Designing a minibinder against a CinA-like protein

A methionine opens the target chain, and it sits in a loop right at the binding site. The target is a CinA-like protein from a bioreactor metagenome, and the sequence shown may be just one domain of it. The binder is a helical miniprotein of 80 residues.

Target sequence: METTVGQDLLNKKLSLALAESCTGGLITSRLTDIPGSSNYLCGSIVCYSNEVKIQQIGVDRDIIREHGAVSQETAIAMAIGIRQKFKTSIGVGVTGIAGPGGATSEKPVGLVYLAIDGPSGHQCYKHQFIGHRTEIKFRASQAALDMIRHYVHGLTLQEDI

Starting binder: DIPPDDLAAFDTPEELVLHLYFDMISPVFDAVKAKYGPKSFDEYEALHARNAEVRRIYRRHYRRFLRRARREVRRWRALQ

Computed backbone of the complex, before any changes:
């Protein structure tokens, strides 16, 4: 998946930045395993604490207070914030609960929000993954790569107008 | 079957097989949850270890996964 995502970004001359929480930098690490990823990948921040999301990514403190760190609103704010901070074509935000702890009655282990922001606006996808911590992190990284691939292909259709 | 554009996006047959394996685990967990009510994956694993019917549910889905994986890897190789 990493190779295809990288080629799609390069072919469209799009740059990428990521704000990763529950994935711990795994999406970025997978992309950097492919030689030449520096040609589209600007950088990423592992924003594991709420204060890092607020201070380094620019997530509004009120969003986290009202909706929590694991929410579509926070994921979208992370994607927008990292895109603005790094001045990239595309920003990605990932927040969720890899477990075994961190769940509430409303937000179970395996809940992950994936957000993307770019030239055609932002989108957010809610996932409920089944598995242990490392499997949830991997599945979230795979879903994030697939989200980027589909988003970039959607820009191709808009450009053909 | 996986759409050709989605199938071609996998870098290796191992990546594709792992994706299909995770697609198999979710319905196994749901089928066991419907019958025995485990609320977490840890509880499911404990049931799997001690309950022969849970192991039979897993093996049924695992055999379907193996057939699907062989088919999809063959299709993936044809796109390379």
């Amino acid at each position: 998946m990493e190779t295809t995502v990288g080629q799609d970004l390069l072919n469209k001359k799009l740059s990428l930045a990521l704000a990763e929480s529950c994935t711990g930098g795994l999406i970025t690490s997978r992309l950097t395993d492919i030689p030449g990823s520096s040609n589209y990948l600007c950088g990423s921040i592992v924003c594991y604490s709420n204060e890092v999301k607020i201070q380094q990514i620019g997530v509004d403190r009120d969003i986290i207070r009202e909706h929590g760190a694991v929410s579509q609103e926070t994921a979208i704010a992370m994607a927008i914030g990292i895109r603005q901070k790094f001045k990239t074509s595309i920003g990605v935000g990932v927040t969720g609960i890899a477990g075994p702890g961190g769940a509430t009655s409303e937000k179970p282990v395996g809940l992950v929000y994936l957000a993307i922001d770019g030239p055609s606006g932002h989108q957010c996808y809610k996932h409920q993954f089944i598995g242990h911590r490392t499997e949830i992190k991997f599945r979230a990284s795979q879903a994030a790569l697939d989200m980027i691939r589909h988003y970039v292909h959607g820009l191709t259709l808009q450009e053909d107008i | 079957d996986i759409p050709p554009d989605d199938l071609a996006a996998f870098d290796t047959p191992e990546e594709l097989v792992l994706h299909l394996y995770f697609d198999m685990i979710s319905p196994v967990f749901d089928a066991v949850k419907a019958k025995y009510g485990p609320k977490s994956f840890d509880e499911y694993e404990a049931l799997h270890a001690r309950n022969a019917e849970v192991r039979r549910i897993y093996r049924r889905h695992y055999r379907r996964f193996l057939r699907r994986a062989r088919r999809e890897v063959r299709r993936w190789r044809a796109l390379q």

All structures and effects on binding here come from computer modelling, and none has been measured. Each variant makes one edit to the parent, meaning the best design so far, and is compared with it.

The edit p.Arg59Ala shortens an arginine in the binder's fourth helix that has no stable contact with the target. True or false: this edit would cost the binder some predicted binding.

Result: False; predicted binding is retained, and the parent stays. Alanine makes no stable contact either, so the position probably contributes little to the interface.

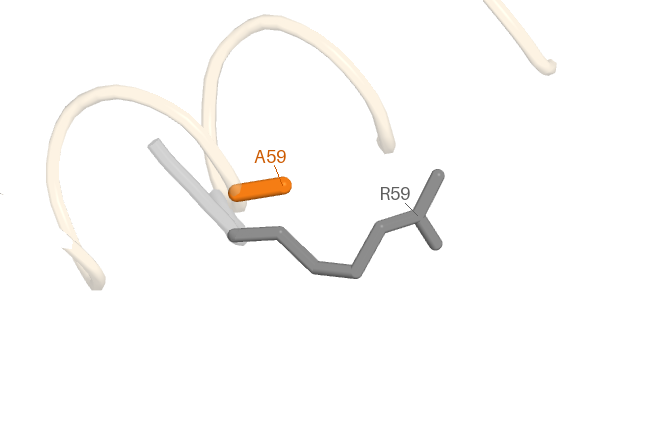
Close-up of p.Arg59Ala, with the old side chain in gray and the new one in orange; target residues, blue in these close-ups, are too distant to appear here. The close-ups each come from a single predicted structure, whose polar contacts are dashed; the discussion ignores those that don't recur across predictions.

In the binder's first helix, Asp5 hydrogen-bonds through its backbone to the target's Arg149. Briefly: p.Asp5Asn and binding?

Result: No appreciable effect is predicted, and the edit is not kept. Asparagine makes the same backbone bond, which presumably has no need of a charged side chain.

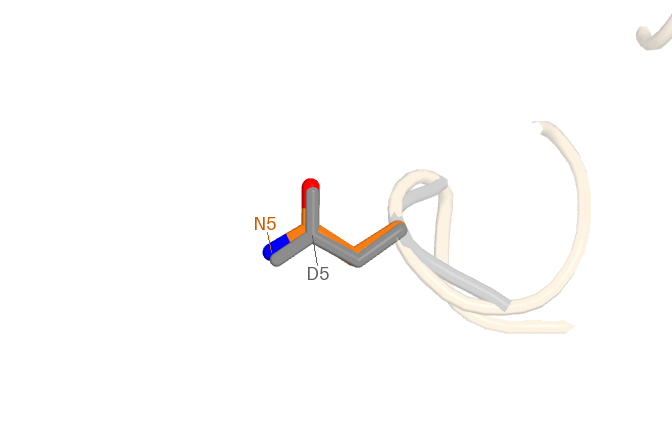
Close-up of p.Asp5Asn, with no target residue near enough to be drawn.

The edit p.Phe29Arg replaces a ring in the binder's second helix that rests against the target's Ile130. Is this variant worth pursuing for binding?

Result: No, it is predicted to bind far worse and is dropped. The model cannot place it reliably on the target. A charged, flexible arginine is probably a poor partner for the nonpolar isoleucine.

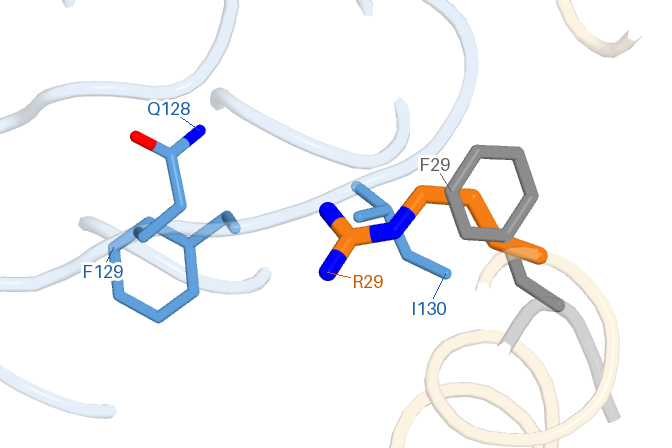
Close-up of p.Phe29Arg with target residues Gln128, Phe129 and Ile130.

Asp6, in the binder's first helix, forms a salt bridge with the target's Arg149 and a hydrogen bond with His150, while lying near the similarly charged Asp146. If we swap in p.Asp6Trp, does the binder hold on any differently?

Result: Yes, it loses much of its predicted hold, so Asp6 stays. No dependable arrangement of the complex emerges. Tryptophan is bulky and cannot form the salt bridge, which likely outweighs any relief from repulsion by Asp146.

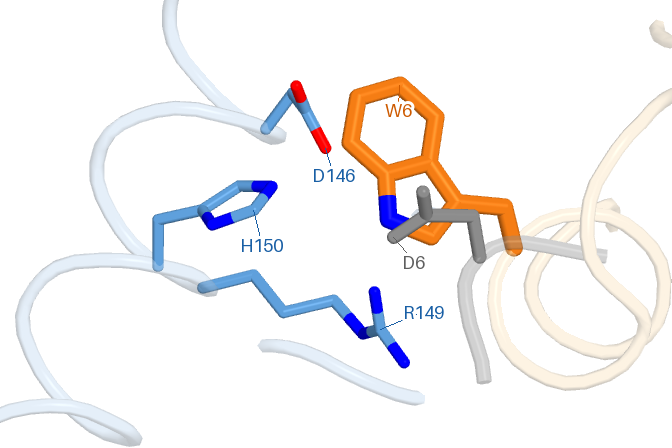
Close-up of p.Asp6Trp with target residues Asp146, Arg149 and His150.

Glu15, in the binder's second helix, forms a salt bridge with the target's Arg30 and hydrogen-bonds to Gln142 and the backbone of Met1. It also lies against Met1 and near the negative Glu2. True or false: p.Glu15Lys would cost the binder some predicted binding.

Result: True, much of the predicted binding is lost, and the edit is discarded. The binder's placement becomes uncertain. Lysine might suit Glu2, but it would repel Arg30 and cannot accept hydrogen bonds as a carboxylate does.

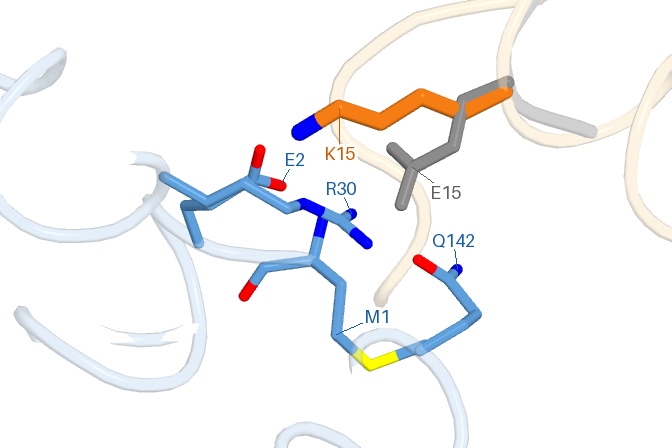
Close-up of p.Glu15Lys, overlaid on the parent's pose, with target residues Met1, Glu2, Arg30 and Gln142.

The binder's Asp11 sits in a loop near the target's Glu2, which shares its charge. It hydrogen-bonds to the backbone of Met1, Glu2 and Thr3 and to the Thr3 side chain, and nestles against Met1 and Thr3. Briefly: p.Asp11Tyr and binding?

Result: It severely impairs predicted binding, so the parent stands. The model finds no convincing fit. A small carboxylate can gather closely spaced backbone NH groups at the start of a helix, and a tyrosine ring probably cannot take over that role.

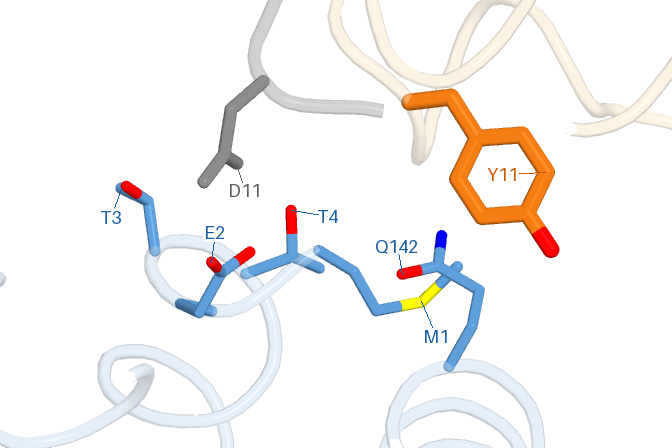
Close-up of p.Asp11Tyr, overlaid on the parent's pose, with target residues Met1, Glu2, Thr3, Thr4 and Gln142.

Ser26, in the binder's second helix, only grazes the target's Ile130 and Arg139. Is the p.Ser26Trp variant worth pursuing for binding?

Result: No, its predicted binding is far worse, and it is set aside. Tryptophan lies against the target's Gln128 and Ile130 and hydrogen-bonds to the Gln128 backbone, but the binder's Asp11 loses its bond to the Glu2 backbone. Making room for the large ring may disturb the fit elsewhere.

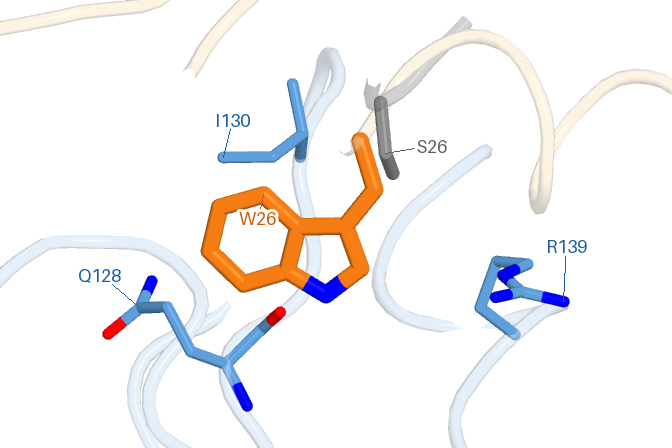
Close-up of p.Ser26Trp with target residues Gln128, Ile130 and Arg139.

The edit p.Ser26Asp replaces that same serine, with its faint contact to the target's Ile130 and Arg139. If we swap it in, does the binder hold on any differently?

Result: Yes, it is predicted to hold on better, and this variant becomes the parent. Asp26 forms a salt bridge with Arg139. The likely advantage is that it supplies an opposite charge while adding little bulk.

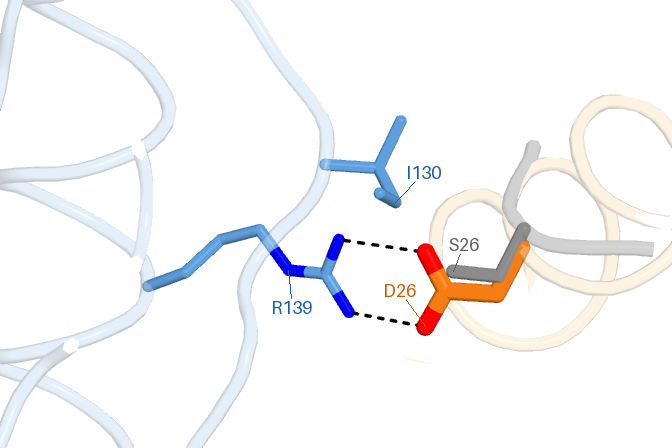
Close-up of p.Ser26Asp with target residues Ile130 and Arg139.

The edit p.Asp6Gln puts a neutral amide in place of the binder's acid that pairs with the target's Arg149 and His150, close to Asp146. True or false: this would cost the binder some predicted binding.

Result: True, predicted binding falls sharply, and Asp6 is kept. The variant has no reliable position on the target. Glutamine can hydrogen-bond, yet like tryptophan it is uncharged and larger than aspartate, suggesting that the compact salt bridge matters.

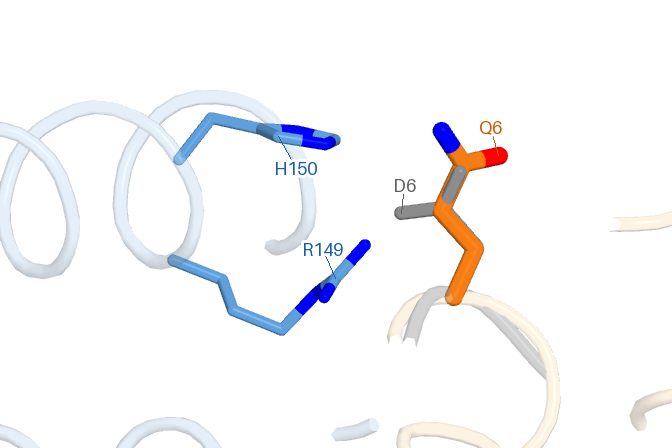
Close-up of p.Asp6Gln, overlaid on the parent's pose, with target residues Arg149 and His150.

The edit p.Phe29Met exchanges the binder's ring against the target's Ile130 for a flexible nonpolar chain. Briefly: this edit and binding?

Result: It impairs predicted binding and is not adopted. Methionine still meets Ile130, while the binder's Asp6 loses its hydrogen bond to the target's His150. Taken with the larger loss for arginine, this suggests that nonpolar character helps here and a broad, rigid ring helps more.

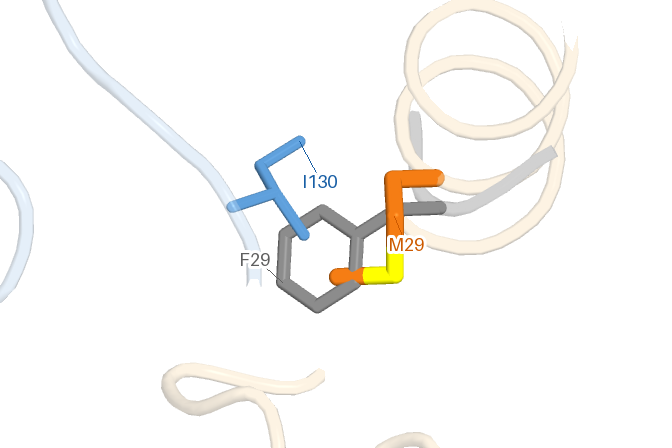
Close-up of p.Phe29Met with target residue Ile130.

The edit p.Arg59Ala returns, now on the parent carrying Asp26, where the arginine in the fourth helix still has no lasting target contact. Is this variant worth pursuing for binding?

Result: Not for binding; the prediction is essentially unchanged, and so is the parent. Alanine again stays clear of the target, consistent with a position outside the interface.

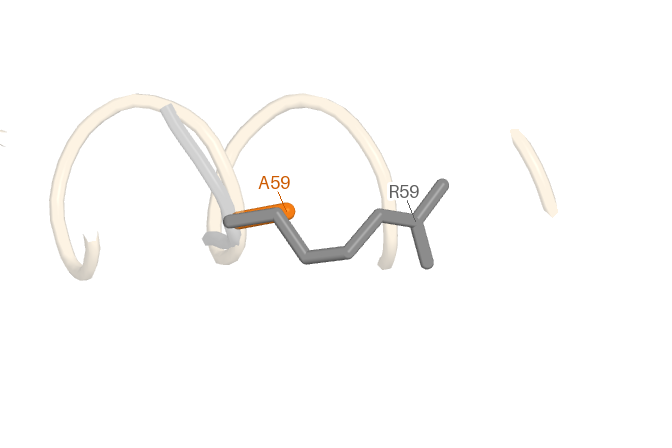
Close-up of p.Arg59Ala, with no target residue within drawing range.

The edit p.Glu15Tyr replaces the binder's glutamate that engages the target's Met1, Arg30 and Gln142 near Glu2. If we swap it in, does the binder hold on any differently?

Result: Yes, its predicted hold is far weaker, so Glu15 remains. Tyrosine rests against the target's Phe138 instead, and the binder's Ala9 loses its backbone hydrogen bond to the target's Thr4. The aromatic contact seems poor compensation for the lost polar network.

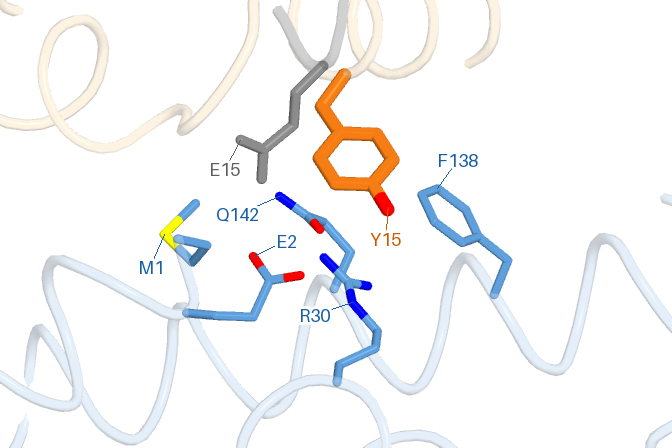
Close-up of p.Glu15Tyr with target residues Met1, Glu2, Arg30, Phe138 and Gln142.

Phe22, in the binder's second helix, lies against Glu135, Phe138 and Arg139 on a target helix. True or false: p.Phe22Asn would cost the binder some predicted binding.

Result: True, the predicted loss is large, and the edit is dropped. The model cannot settle on a binding mode. A small polar amide probably fails to cover the target's Phe138 ring and the nonpolar stems of its charged neighbours.

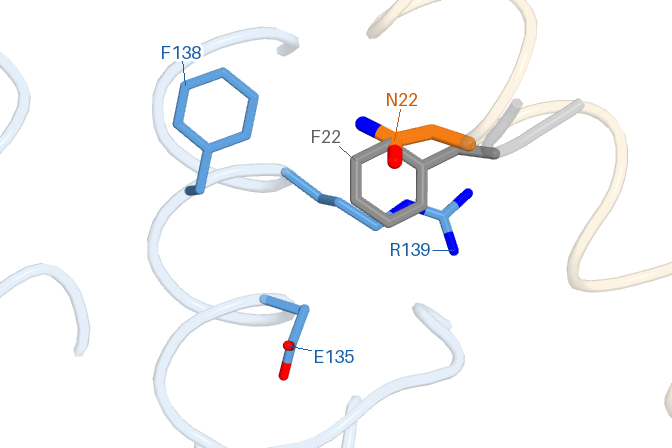
Close-up of p.Phe22Asn, overlaid on the parent's pose, with target residues Glu135, Phe138 and Arg139.

Glu45, in the binder's third helix, touches and hydrogen-bonds to His132 in a target loop. Briefly: p.Glu45Tyr and binding?

Result: It impairs predicted binding, and the parent is retained. Tyrosine makes no stable target contact. Although aromatic rings can stack on histidine, the glutamate's hydrogen bond appears better suited to this geometry.

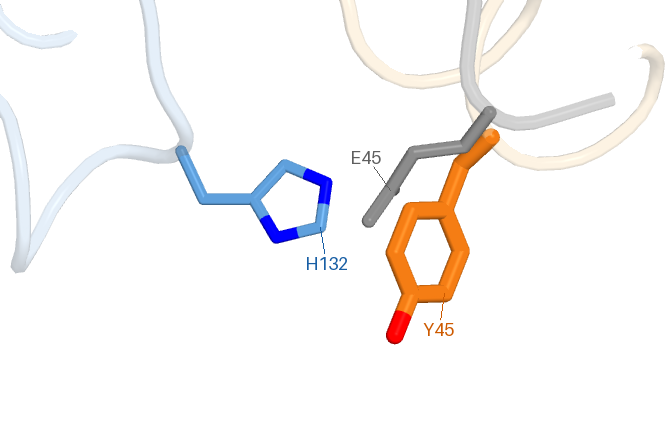
Close-up of p.Glu45Tyr with target residue His132.

The edit p.Glu15Asn puts a shorter, neutral side chain where the binder's glutamate reaches the target's Met1, Arg30 and Gln142. Is this variant worth pursuing for binding?

Result: No, it is expected to bind far worse and is discarded. Its position on the target is unresolved. Lysine, tyrosine and asparagine all lack the negative charge, so the carboxylate is probably central, and its reach may matter too.

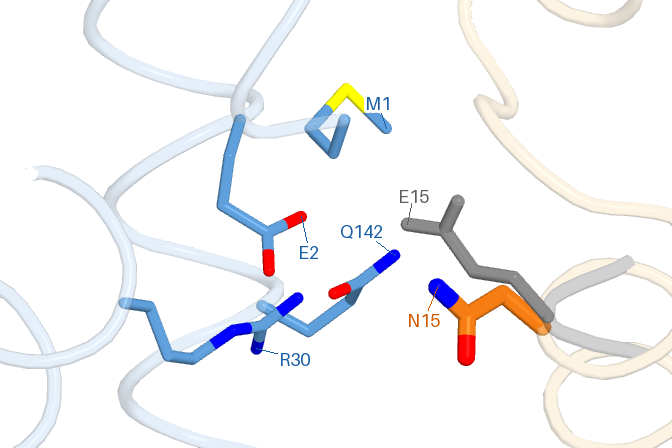
Close-up of p.Glu15Asn, overlaid on the parent's pose, with target residues Met1, Glu2, Arg30 and Gln142.

Asp30, in the binder's second helix, has no stable contact with the target. If we swap in p.Asp30Tyr, does the binder hold on any differently?

Result: Yes, it holds on better in the prediction, and this variant becomes the parent. Tyr30 settles against the target's Ile130, which the binder's Asp26 now touches as well. The ring likely extends the nonpolar cover that the binder's Phe29 and Phe41 already give this isoleucine.

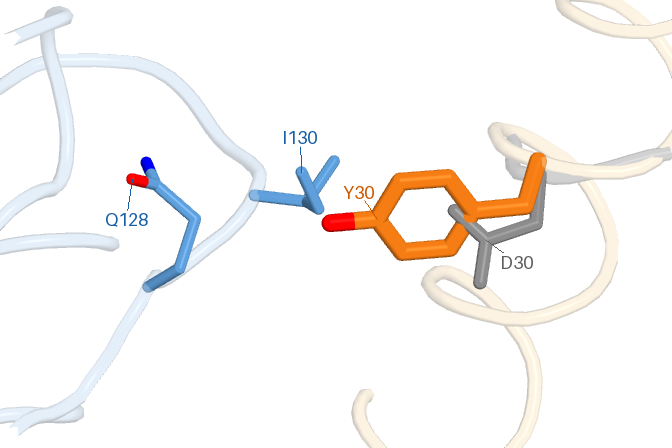
Close-up of p.Asp30Tyr with target residues Gln128 and Ile130.

Lys39 sits in a binder loop and makes no persistent target contact. True or false: p.Lys39Met would cost the binder some predicted binding.

Result: True, predicted binding drops steeply, and Lys39 stays. Methionine has no stable target contact either, yet the binder shifts on the target. The contacts do not explain this result.

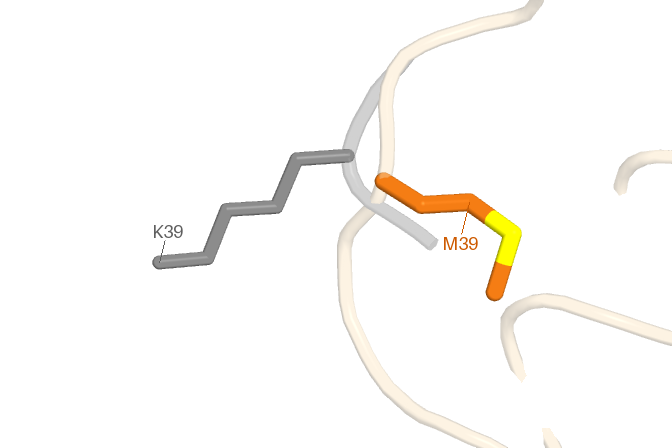
Close-up of p.Lys39Met, with the parent overlaid on the variant's pose and no target residue near enough to be drawn.

The edit p.Asp11Glu adds one methylene to the binder's loop residue that hydrogen-bonds to the target's Met1, Glu2 and Thr3. Briefly: this edit and binding?

Result: It greatly impairs predicted binding and is not kept. Glu11 makes no stable target contact, and the binder moves. Its Ala9 loses the backbone bond to the target's Thr4, and its Glu15 no longer rests against Met1. Since both glutamate and tyrosine fare badly, the site seems to need aspartate's short reach, with charge alone not enough.

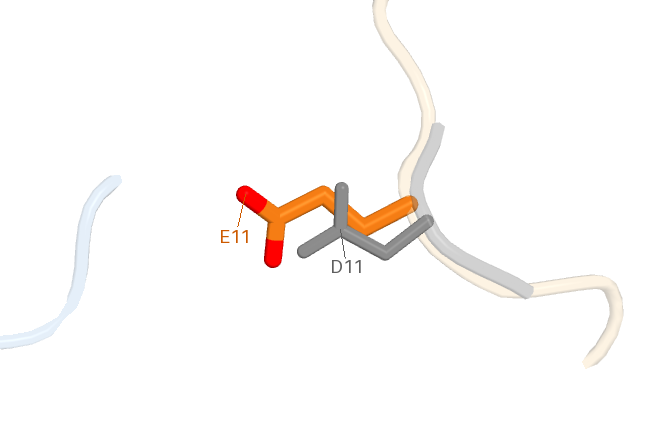
Close-up of p.Asp11Glu, with the parent overlaid on the variant's pose and no target residue within drawing range.

The best design overall carries p.Ser26Asp and p.Asp30Tyr. It is predicted to bind far better than the starting binder, and its interface is modelled with confidence.

Final binder: DIPPDDLAAFDTPEELVLHLYFDMIDPVFYAVKAKYGPKSFDEYEALHARNAEVRRIYRRHYRRFLRRARREVRRWRALQ

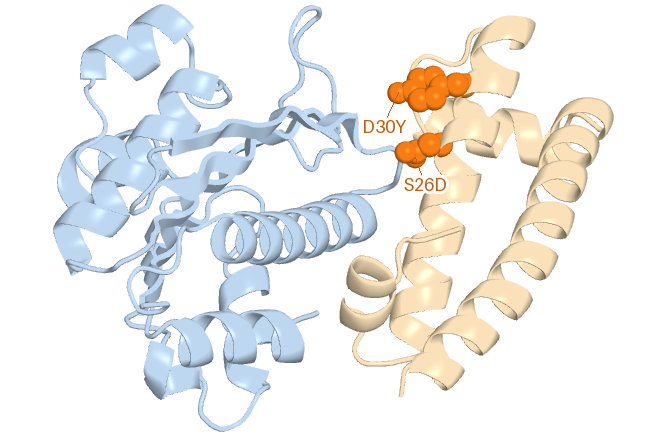
The whole final complex, with the target in pale blue, the binder in pale orange and the side chains that differ from the start as orange spheres.

The predictions favor a binder that offers this target precisely placed acids. These are Asp11 for the backbone at the start of the target chain, Glu15 for Met1, Arg30 and Gln142, Asp6 for Arg149, Asp26 for Arg139, and Glu45 for His132. They also favor aromatic rings on the nonpolar patches, with the binder's Phe22 over the target's Phe138, and its Phe29 and Tyr30 against Ile130. The binder's Ala9, Leu18, Phe41 and Asp42 also contact the target, but no variant tests them.

The predictions argue against removing the charge at binder positions 6, 11, 15 or 45, lengthening Asp11, putting a large ring at 26, or giving up the rings at 22 and 29. Binder positions 5 and 59 tolerate the edits tried, but the predicted loss with p.Lys39Met warns that a residue with no target contact is not always free to change.